# Editing a minibinder against L-erythrulose 1-kinase

A leucine at the end of a helix, followed by two glycines, marks this site on the DhaL domain of L-erythrulose 1-kinase from Mycolicibacterium smegmatis. It offers a 67-residue minibinder a nonpolar side chain beside accessible backbone. All structures and binding outcomes here are computed, not measured.

Target sequence: RNIVAVLETFQQVCADNEAELGRIDAVAGDGDHGQGMSFGSRGAAQAARDAVDRNAGARTTLLLAGQAWADAAGGTSGALWGAALTSAGGVFSDTDGADEQAAVDAICAGIDAILRLGGAQPGDKTMVDAAVPFRDALVKAFDTQAGPAITSAARVAREAAEKTADITARRGRARVLGEKSVGTPDPGALSFAMLMKALGE

Starting binder sequence: ELLGMTYSELKEKFENDPEEVEKLYEEYKEYFEENGSDDEDYRTVYIYLFILLNYLKAKKEYEERRR

In silico complex, binder last:
């Protein structure tokens, strides 16, 4: 899988879903998640293209893309995606060929960086609510050789992202049993799941 | 302090001083381990320092290979 092609796909997915992610974010946030993801992914894709044009290897390409994502998107979410790309790059070298194990390791390194640096845990209604189930499903599917591991894990991530609406309803549940509010899914969890689905193609 | 800086501002200030970046990164890491604070501005700077430190290490390695 080509790093530039992956990031260009991420850019397209973010652009296609920018308005929806913004509407979802506006319920409990600033409404800028979709725009931030679009800016970050566009910056990252451009940095990756530039790096490859200069014959950079995989590690360097991902480091530059991560820096560009963080710079373009801003905010903690943008920084976390930048850190994820940076950590994923650390798994590769500019000289070694990438295999499926390295791709899984890189994805896991990125998710682990989000957890370590962001300080959130599953249940906090953040992107980690999709990322942790994705990582766990990915490792399990890869270890058991149960078909396309990323695609299988992406379905798990999407289900988890949608269930973050239940987390919001769940926090109010004990005190608002008569309320039928549909909690809004966390936009960071949804965007994570969308990008992992695209990664699995 | 570094609070409120964009990533570009932080990079411009410290890109020539990787040892200071590493020191600051470790200070922010320790801060979160000891205080448990969830200050978003501090956390953003912490994450930026991580990214910048990794960039500077890779840049130094690349420059050494070209010699």
């Amino acid at each position: 899988r080509n790093i530039v092609a992956v990031l260009e796909t991420f850019q397209q997915v973010c652009a296609d879903n920018e308005a929806e992610l913004g509407r979802i974010d506006a319920v409990a946030g600033d409404g800028d998640h979709g725009q931030g993801m679009s800016f970050g992914s566009r910056g990252a894709a451009q940095a990756a293209r530039d790096a490859v044009d200069r014959n950079a290897g995989a590690r360097t390409t991902l480091l530059l893309a991560g820096q560009a994502w963080a710079d373009a998107a801003g905010g903690t979410s943008g920084a976390l995606w930048g850190a994820a790309l940076t950590s994923a790059g650390g798994v590769f070298s500019d000289t070694d060929g990438a295999d499926e194990q390295a791709a899984v390791d890189a994805i896991c390194a990125g998710i682990d960086a989000i957890l370590r640096l962001g300080g959130a845990q599953p249940g906090d209604k953040t992107m980690v609510d999709a990322a942790v189930p994705f990582r766990d499903a990915l490792v399990k599917a890869f270890d058991t050789q149960a078909g396309p591991a990323i695609t299988s894990a992406a379905r798990v991530a999407r289900e988890a992202a949608e269930k973050t609406a239940d987390i919001t309803a769940r926090r109010g549940r004990a005190r608002v049993l008569g309320e039928k509010s549909v909690g809004t899914p966390d936009p960071g969890a949804l965007s994570f799941a969308m990008l992992m689905k695209a990664l699995g193609e | 302090e570094l609070l409120g800086m964009t990533y570009s501002e932080l990079k411009e200030k410290f890109e020539n001083d990787p040892e200071e970046v590493e020191k600051l990164y470790e200070e922010y890491k320790e801060y979160f381990e000891e205080n448990g604070s969830d200050d978003e501005d501090y956390r953003t700077v912490y994450i930026y320092l991580f990214i910048l430190l990794n960039y500077l290490k890779a840049k130094k390695e690349y420059e050494e290979r070209r010699r």

Each mutant is made from the reference, the best design so far, and compared with it. Edits always refer to binder residues.

## Asn54Thr

Binder Asn54, in helix 3, rests against target Thr86. Is Asn54Thr a neutral change for binding?

Prediction: No, it is slightly beneficial, and this mutant becomes the reference.

Thr54 meets the same target threonine. Its methyl group may suit that contact a little better than an amide does.

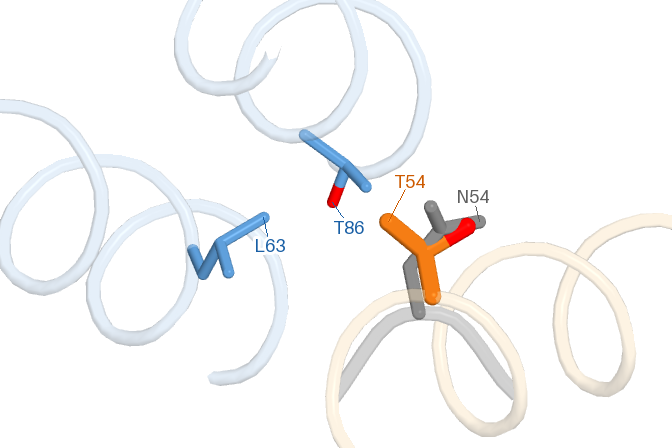
Asn54Thr is shown with the old side chain in gray, the new one in orange, and target Leu63 and Thr86 in blue. Dashes in these pictures mark polar contacts in a single prediction; a bond that most other predictions lack is treated as absent in the text.

## Arg65Lys

Binder Arg65, in helix 3, has no lasting contact with the target. How does Arg65Lys change binding?

Prediction: It leaves binding about as is, and Arg65 stays.

Lysine keeps the charge and is equally uninvolved. Elsewhere, binder Asp38 gains a hydrogen bond to the backbone of target Gly172, and binder Glu40 a salt bridge to target Arg173, without evident benefit.

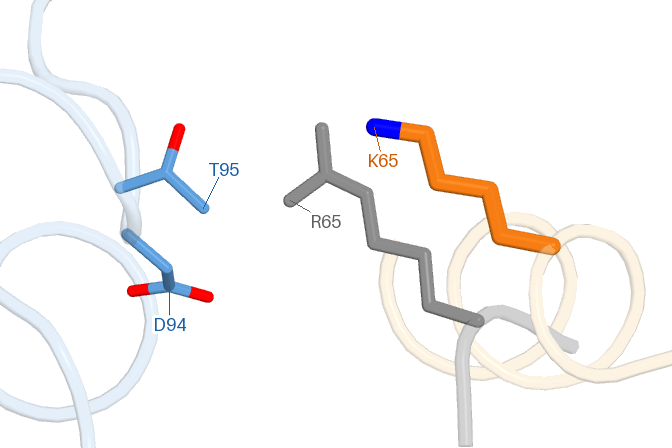
Arg65Lys is shown with target Asp94 and Thr95.

## Leu3Val/Thr44Ile/Phe50Tyr

Binder Leu3 lies in a loop off the interface. In helix 3, Thr44 hydrogen-bonds to target Thr76, and Phe50 lies against target Ala83 and Leu117. Would these edits tighten or loosen the grip?

Prediction: Tighten it. All three enter the reference.

Val3 stays off the target, while Ile44 trades the hydrogen bond for packing against target Gly75 and Thr76. Tyr50 keeps the ring's contacts, touches target Thr86 and hydrogen-bonds to target Ser87. Better surface coverage may explain the gain, but this mutant cannot assign it to one edit.

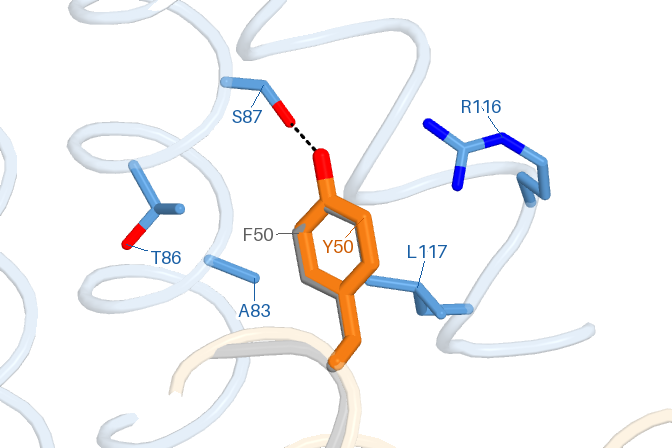
Phe50Tyr is shown with target Ala83, Thr86, Ser87 and Leu117.

## Tyr48Met/Tyr50Val/Tyr55Gln

In binder helix 3, Tyr48 covers target Ala70 and Ala79, and Tyr55 meets target Leu64 and Gln67. Binder Tyr50 spans target Ala83, Thr86, Ser87 and Leu117. Is replacing all three rings neutral for binding?

Prediction: No, it is detrimental, so the tyrosines remain.

Met48 loses steady contact, Val50 keeps only target Leu117, and Gln55 only target Gln67. The smaller side chains probably leave surface uncovered, though their separate costs are unknown.

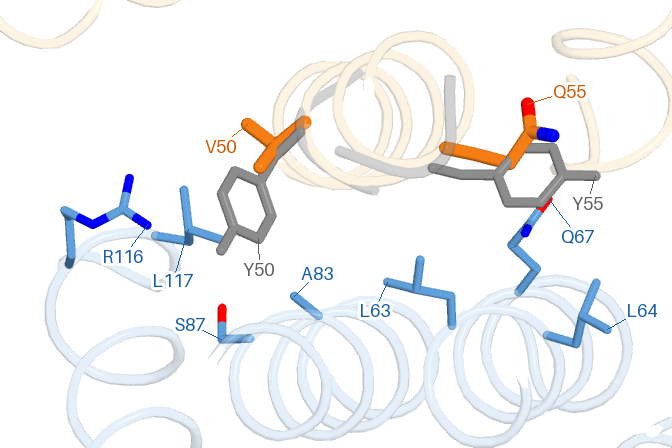
Tyr50Val and Tyr55Gln appear with target Leu64, Gln67, Ala83, Ser87 and Leu117.

## Glu19Asp

Binder Glu19 sits in helix 2, away from the target. What does Glu19Asp do to binding?

Prediction: It leaves binding much the same, and the edit is dropped.

Asp19 also makes no contact, so shortening this acidic side chain probably goes unnoticed at the interface.

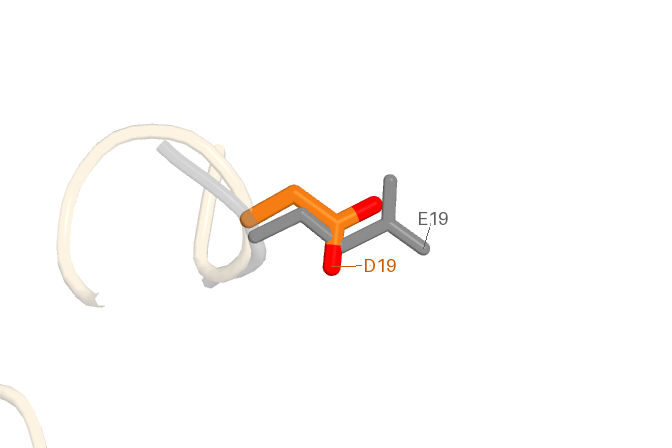
Glu19Asp is shown with no target residue close enough to draw.

## Leu10Ile

Binder Leu10, in helix 1, does not engage the target. Would Leu10Ile tighten or loosen the grip?

Prediction: Neither, likely. The reference keeps Leu10.

Ile10 is similarly nonpolar and stays off the interface. A close approach between the positive charges of binder Arg43 and target Arg171 disappears, with no apparent reward.

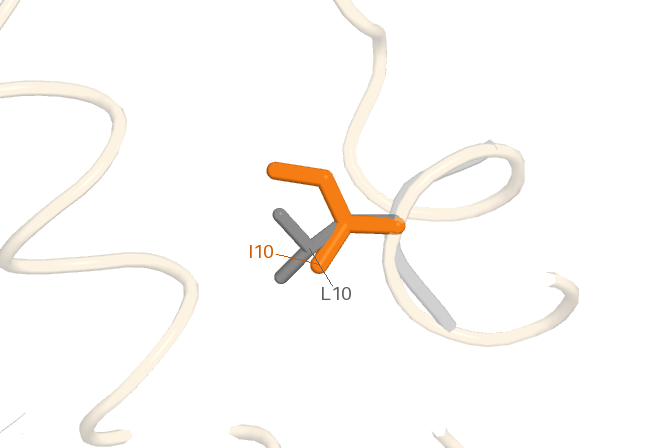
Leu10Ile appears without target residues, as none is nearby.

## Lys11Asn/Ile47Trp/Tyr50Asn

Binder Lys11, in helix 1, hydrogen-bonds to target Gln67. In helix 3, Ile47 nestles against target Ala79, Leu80 and Leu117, while Tyr50 spans target Ala83, Thr86, Ser87 and Leu117. Is this combination neutral for binding?

Prediction: No, it is highly detrimental, and none of it is kept.

Asn11 loses its contact, and Asn50 retains only target Leu117. Trp47 adds target Thr76 and Gly118 and a hydrogen bond to the Leu117 backbone. Binder Tyr7 replaces Tyr48 against target Ala70, and binder Glu40 leaves target Thr76. The lost ring, the lost lysine bond or crowding by tryptophan could each contribute.

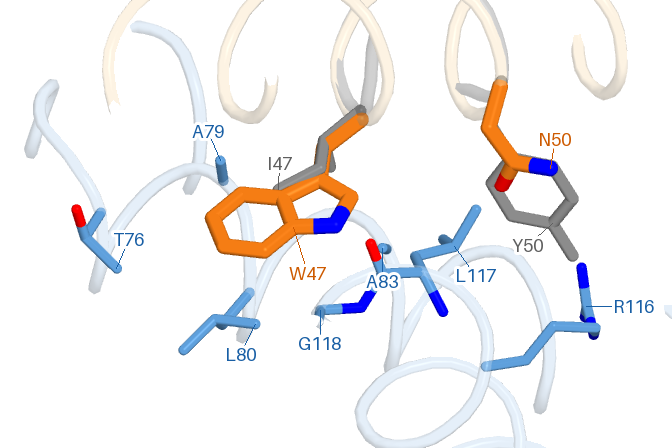
Ile47Trp and Tyr50Asn appear with target Thr76, Ala79, Leu80, Ala83, Leu117 and Gly118.

## Tyr55Thr

Binder Tyr55, in helix 3, leans on target Leu64 and Gln67. How does Tyr55Thr change binding?

Prediction: It erodes binding slightly, so Tyr55 stays.

Thr55 reaches only target Gln67, which also loses its hydrogen bond to binder Lys11. The ring may both extend the packing and help position that glutamine.

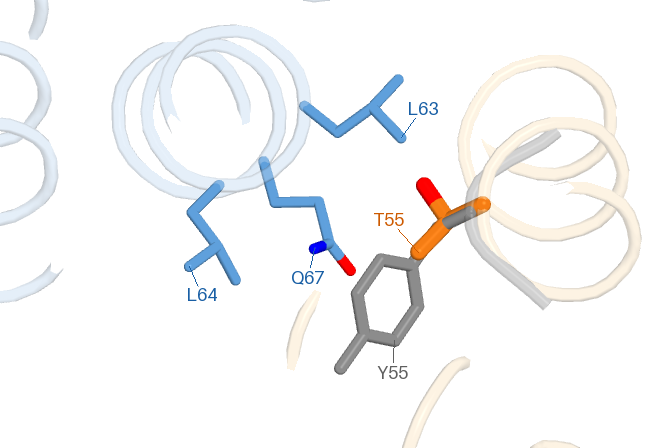
Tyr55Thr is shown with target Leu63, Leu64 and Gln67.

## Arg43Gln

Binder Arg43, in helix 3, hydrogen-bonds to the backbone of target Leu117 and Gly118 and rests on that glycine. It also lies near the like-charged target Arg171. Would Arg43Gln tighten or loosen the grip?

Prediction: Loosen it. Arg43 is retained.

Gln43 keeps the bonds and packing and removes the like-charge pairing, although binder Tyr48 loses target Ala70. These contacts do not readily explain the drop. Perhaps a positive side chain suits the carbonyl oxygens at the end of the target helix better than a neutral amide.

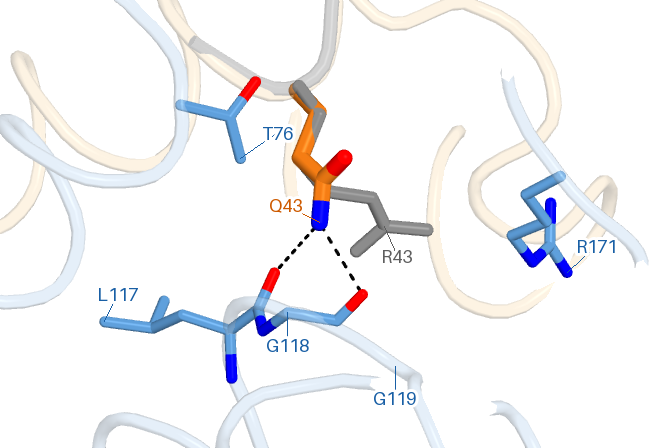
Arg43Gln is shown with target Leu117, Gly118, Gly119 and Arg171.

## Glu1Ser

Binder Glu1 begins the chain in a loop, with no stable target contact. Is Glu1Ser neutral as far as binding goes?

Prediction: No, it is beneficial, and this mutant becomes the reference.

Ser1 makes no stable contact either. The edit removes a negative charge, but the contacts offer no explanation for the gain.

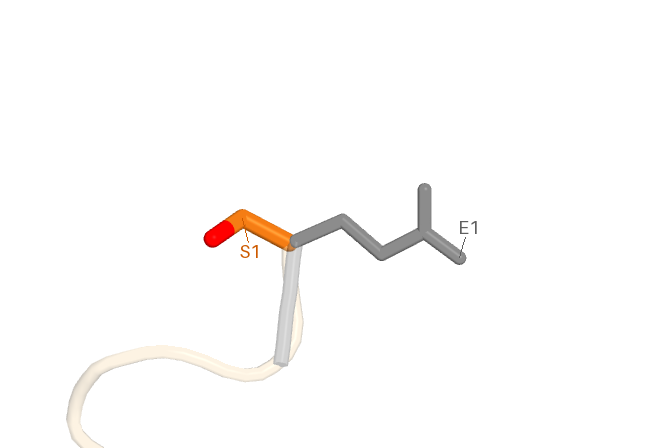
Glu1Ser is shown with no target residue in drawing range.

## Asp38Glu

Binder Asp38, in the loop before helix 3, forms a salt bridge with target Arg175. Would Asp38Glu strengthen or weaken the hold?

Prediction: Probably neither, and Asp38 stays.

The longer Glu38 pairs with target Arg171 instead, apparently an even trade.

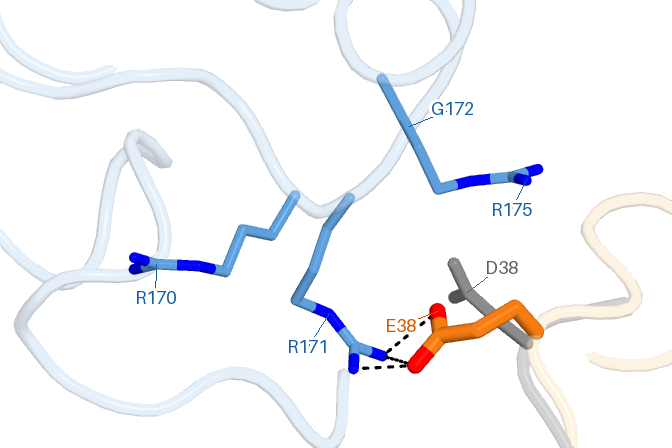
Asp38Glu is shown with target Arg171 and Arg175.

## Tyr7Ile

Binder Tyr7, in helix 1, lies against target Gln67 and Asp71 and hydrogen-bonds to the glutamine. Is Tyr7Ile a neutral change for binding?

Prediction: Yes, roughly neutral. The reference is unchanged.

Ile7 touches target Gln67 and Ala70, and its backbone hydrogen-bonds to target Asp71. Binder Tyr55 loses contact with target Gln67. The gains and losses seem to balance.

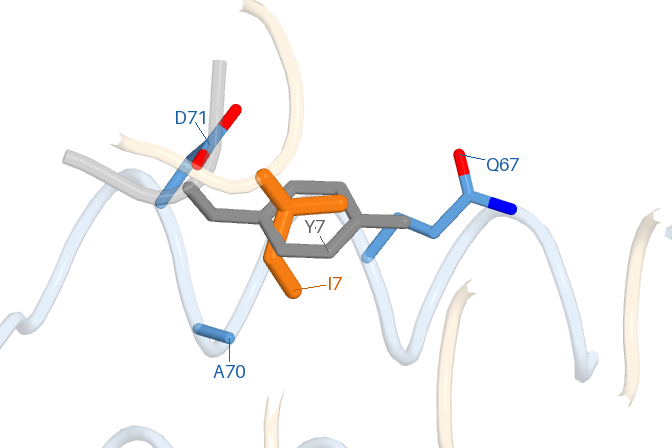
Tyr7Ile is shown with target Gln67, Ala70 and Asp71.

## Ser8Asn/Ile44Asn/Ile51His

Binder Ser8, in helix 1, hydrogen-bonds to target Asp71 through both backbone and side chain. In helix 3, Ile44 covers target Gly75 and Thr76, and Ile51 covers target Gln67, Gly82 and Ala83. How do these edits change binding?

Prediction: They erode it severely and are discarded.

Asn8 preserves its bonds, and Asn44 hydrogen-bonds to target Thr76 but leaves Gly75. His51 presses on target Ala70, Gly82 and Ala83, with hydrogen bonds to target Gln67, Ala79, Ala83 and Thr86. Binder Asp38 also gains contacts. However, binder Tyr7, Lys11 and Ile47 lose target Asp71, Gln67 and Leu117, respectively. Burying polar groups means stripping away their water, a cost the new bonds may not repay.

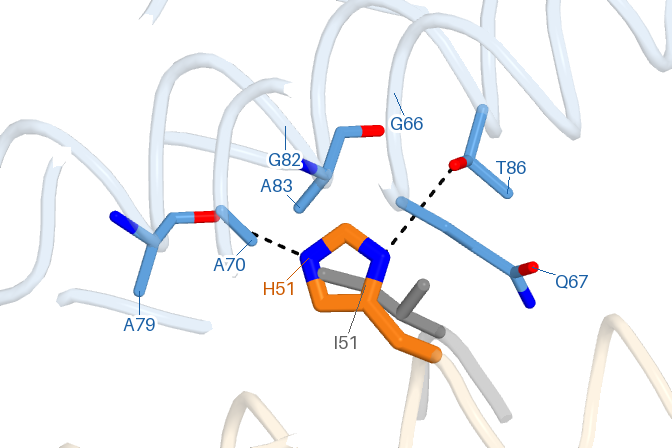
Ile51His is shown with target Gln67, Ala70, Ala79, Gly82, Ala83 and Thr86.

## Tyr50Trp

In the current reference, binder Tyr50 lies on target Ala83 and Leu117 and hydrogen-bonds to target Ser87. Would Tyr50Trp tighten or loosen the grip?

Prediction: Neither, likely, so Tyr50 remains.

Trp50 lacks that bond but covers target Ala83, Thr86, Ser87 and Leu117. Binder Tyr7 picks up target Ala70, and binder Ser37 hydrogen-bonds to target Arg171. The patch seems to accept a larger ring without rewarding it.

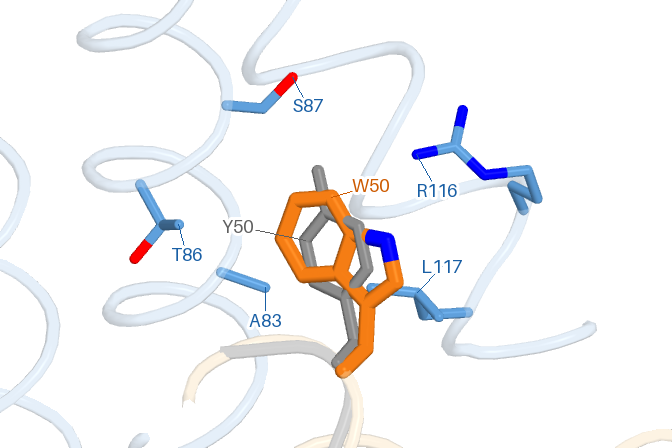
Tyr50Trp is shown with target Ala83, Thr86, Ser87 and Leu117.

## Lys23Glu

Binder Lys23, in helix 2, is clear of the target. Is reversing its charge neutral for binding?

Prediction: Yes, about neutral, and the edit is not carried forward.

Glu23 is also clear of the target, which probably explains the tolerance. New packing of binder Tyr7 against target Ala70, and of binder Tyr50 against target Thr86, makes little difference.

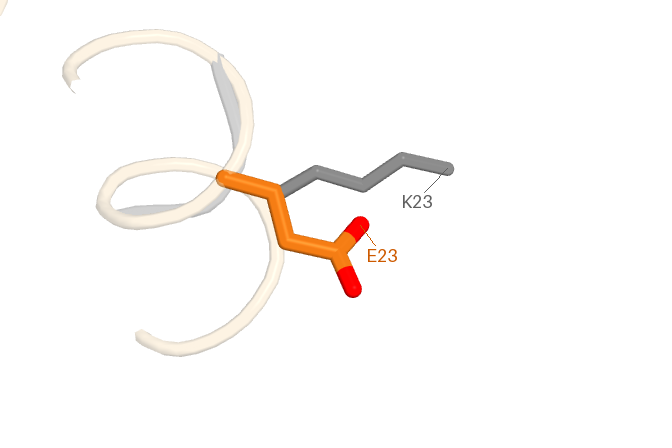
Lys23Glu appears with no target residue near enough to include.

## Ile44Gln/Ile47Met/Tyr50Leu

Along binder helix 3, Ile44 meets target Gly75 and Thr76, Ile47 meets target Ala79, Leu80 and Leu117, and Tyr50 meets target Ala83, Ser87 and Leu117. What do these edits do to binding?

Prediction: They erode it greatly, and the reference stands.

Gln44 exchanges packing for a hydrogen bond to target Thr76, Met47 adds target Ala83, and Leu50 only grazes target Arg116 and Leu117. Helix 1 contacts shift, binder Arg43 loses its bond to target Leu117, and binder Tyr48 leaves target Ala70. Flexible side chains may together fit less snugly than the isoleucines and ring, but no edit can be singled out.

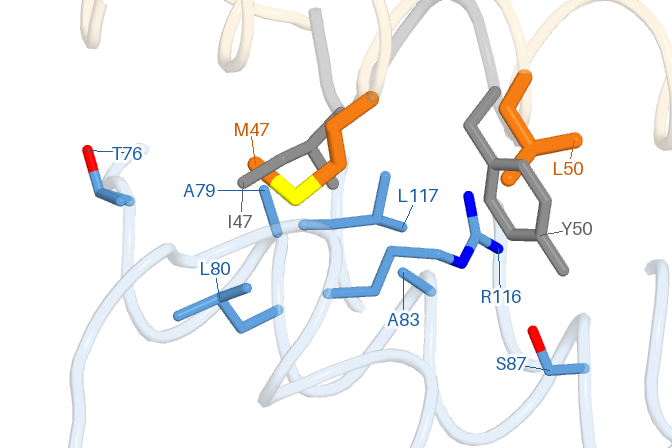
Ile47Met and Tyr50Leu appear with target Ala79, Leu80, Ala83, Arg116 and Leu117.

## Tyr50Phe

Binder Tyr50 sets its ring against target Ala83 and Leu117 and hydrogen-bonds to target Ser87. Would removing its hydroxyl tighten or loosen the grip?

Prediction: Probably neither. The reference keeps tyrosine.

Phe50 loses the bond, keeps the packing and adds target Thr86. Binder Tyr7 gains target Ala70, and binder Asp38 bonds to the backbone of target Gly172. The ring seems to matter more than the hydroxyl, suggesting that the earlier gain from Leu3Val/Thr44Ile/Phe50Tyr may not depend on tyrosine.

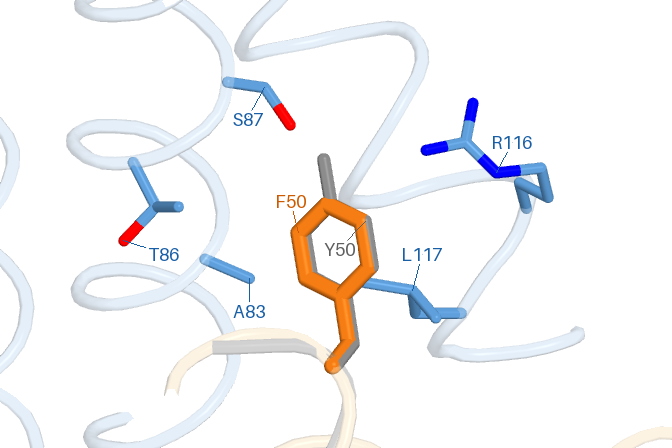
Tyr50Phe is shown with target Ala83, Thr86, Ser87 and Leu117.

## Glu40His

Binder Glu40, early in helix 3, touches target Thr76. Is Glu40His a neutral change for binding?

Prediction: Yes, essentially neutral, and Glu40 stays.

His40 hydrogen-bonds to target Thr76, and binder Asp38 to the backbone of target Gly172. Binder Glu61 loses its salt bridge with target Arg59, which may offset those additions.

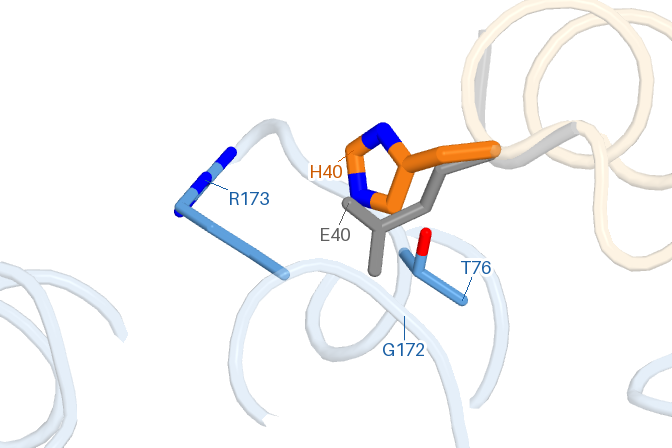
Glu40His is shown with target Thr76, Gly172 and Arg173.

## What this target wants from a binder

The best design carries Glu1Ser/Leu3Val/Thr44Ile/Phe50Tyr/Asn54Thr. It is predicted to bind far better than the start, with a confidently modelled interface.

Final binder sequence: SLVGMTYSELKEKFENDPEEVEKLYEEYKEYFEENGSDDEDYRIVYIYLYILLTYLKAKKEYEERRR

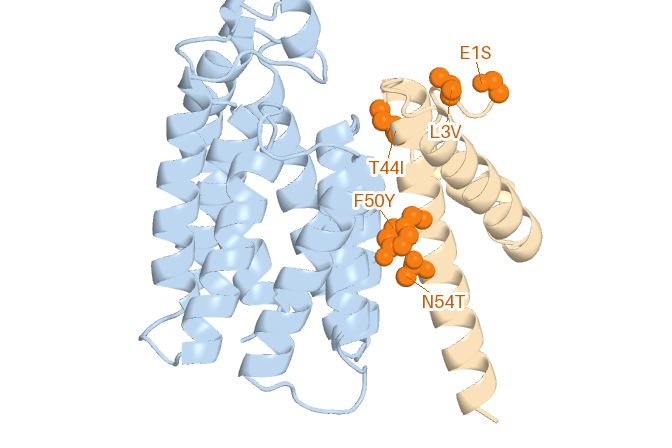
The final complex shows the target in pale blue and the binder in pale orange, with side chains that differ from the start as orange spheres.

Binder helix 3 carries most of the interface. The predictions favor designs with branched, nonpolar isoleucines at 44, 47 and 51, covering the target surface from Gly75 to Ala83 and reaching its Leu117, with binder Tyr48 alongside. These positions change only in combination, so their individual importance is inferred.

At binder position 50, the predictions favor an aromatic ring, with phenylalanine, tyrosine and tryptophan about equal. They prefer positive arginine to glutamine at 43, beside the backbone of target Leu117 and Gly118. Threonine at 54 and tyrosine at 55 have slight advantages, and serine at 1 helps for reasons the contacts do not reveal.

Binder Tyr7, Ser8 and Lys11 supply hydrogen bonds to target Gln67 and Asp71, though isoleucine serves about as well at 7. The edits at 38 and 40, and most of those off the interface, change little. Above all, the predictions favor avoiding combinations that shrink the central rings or make the central isoleucines polar, even when new hydrogen bonds appear.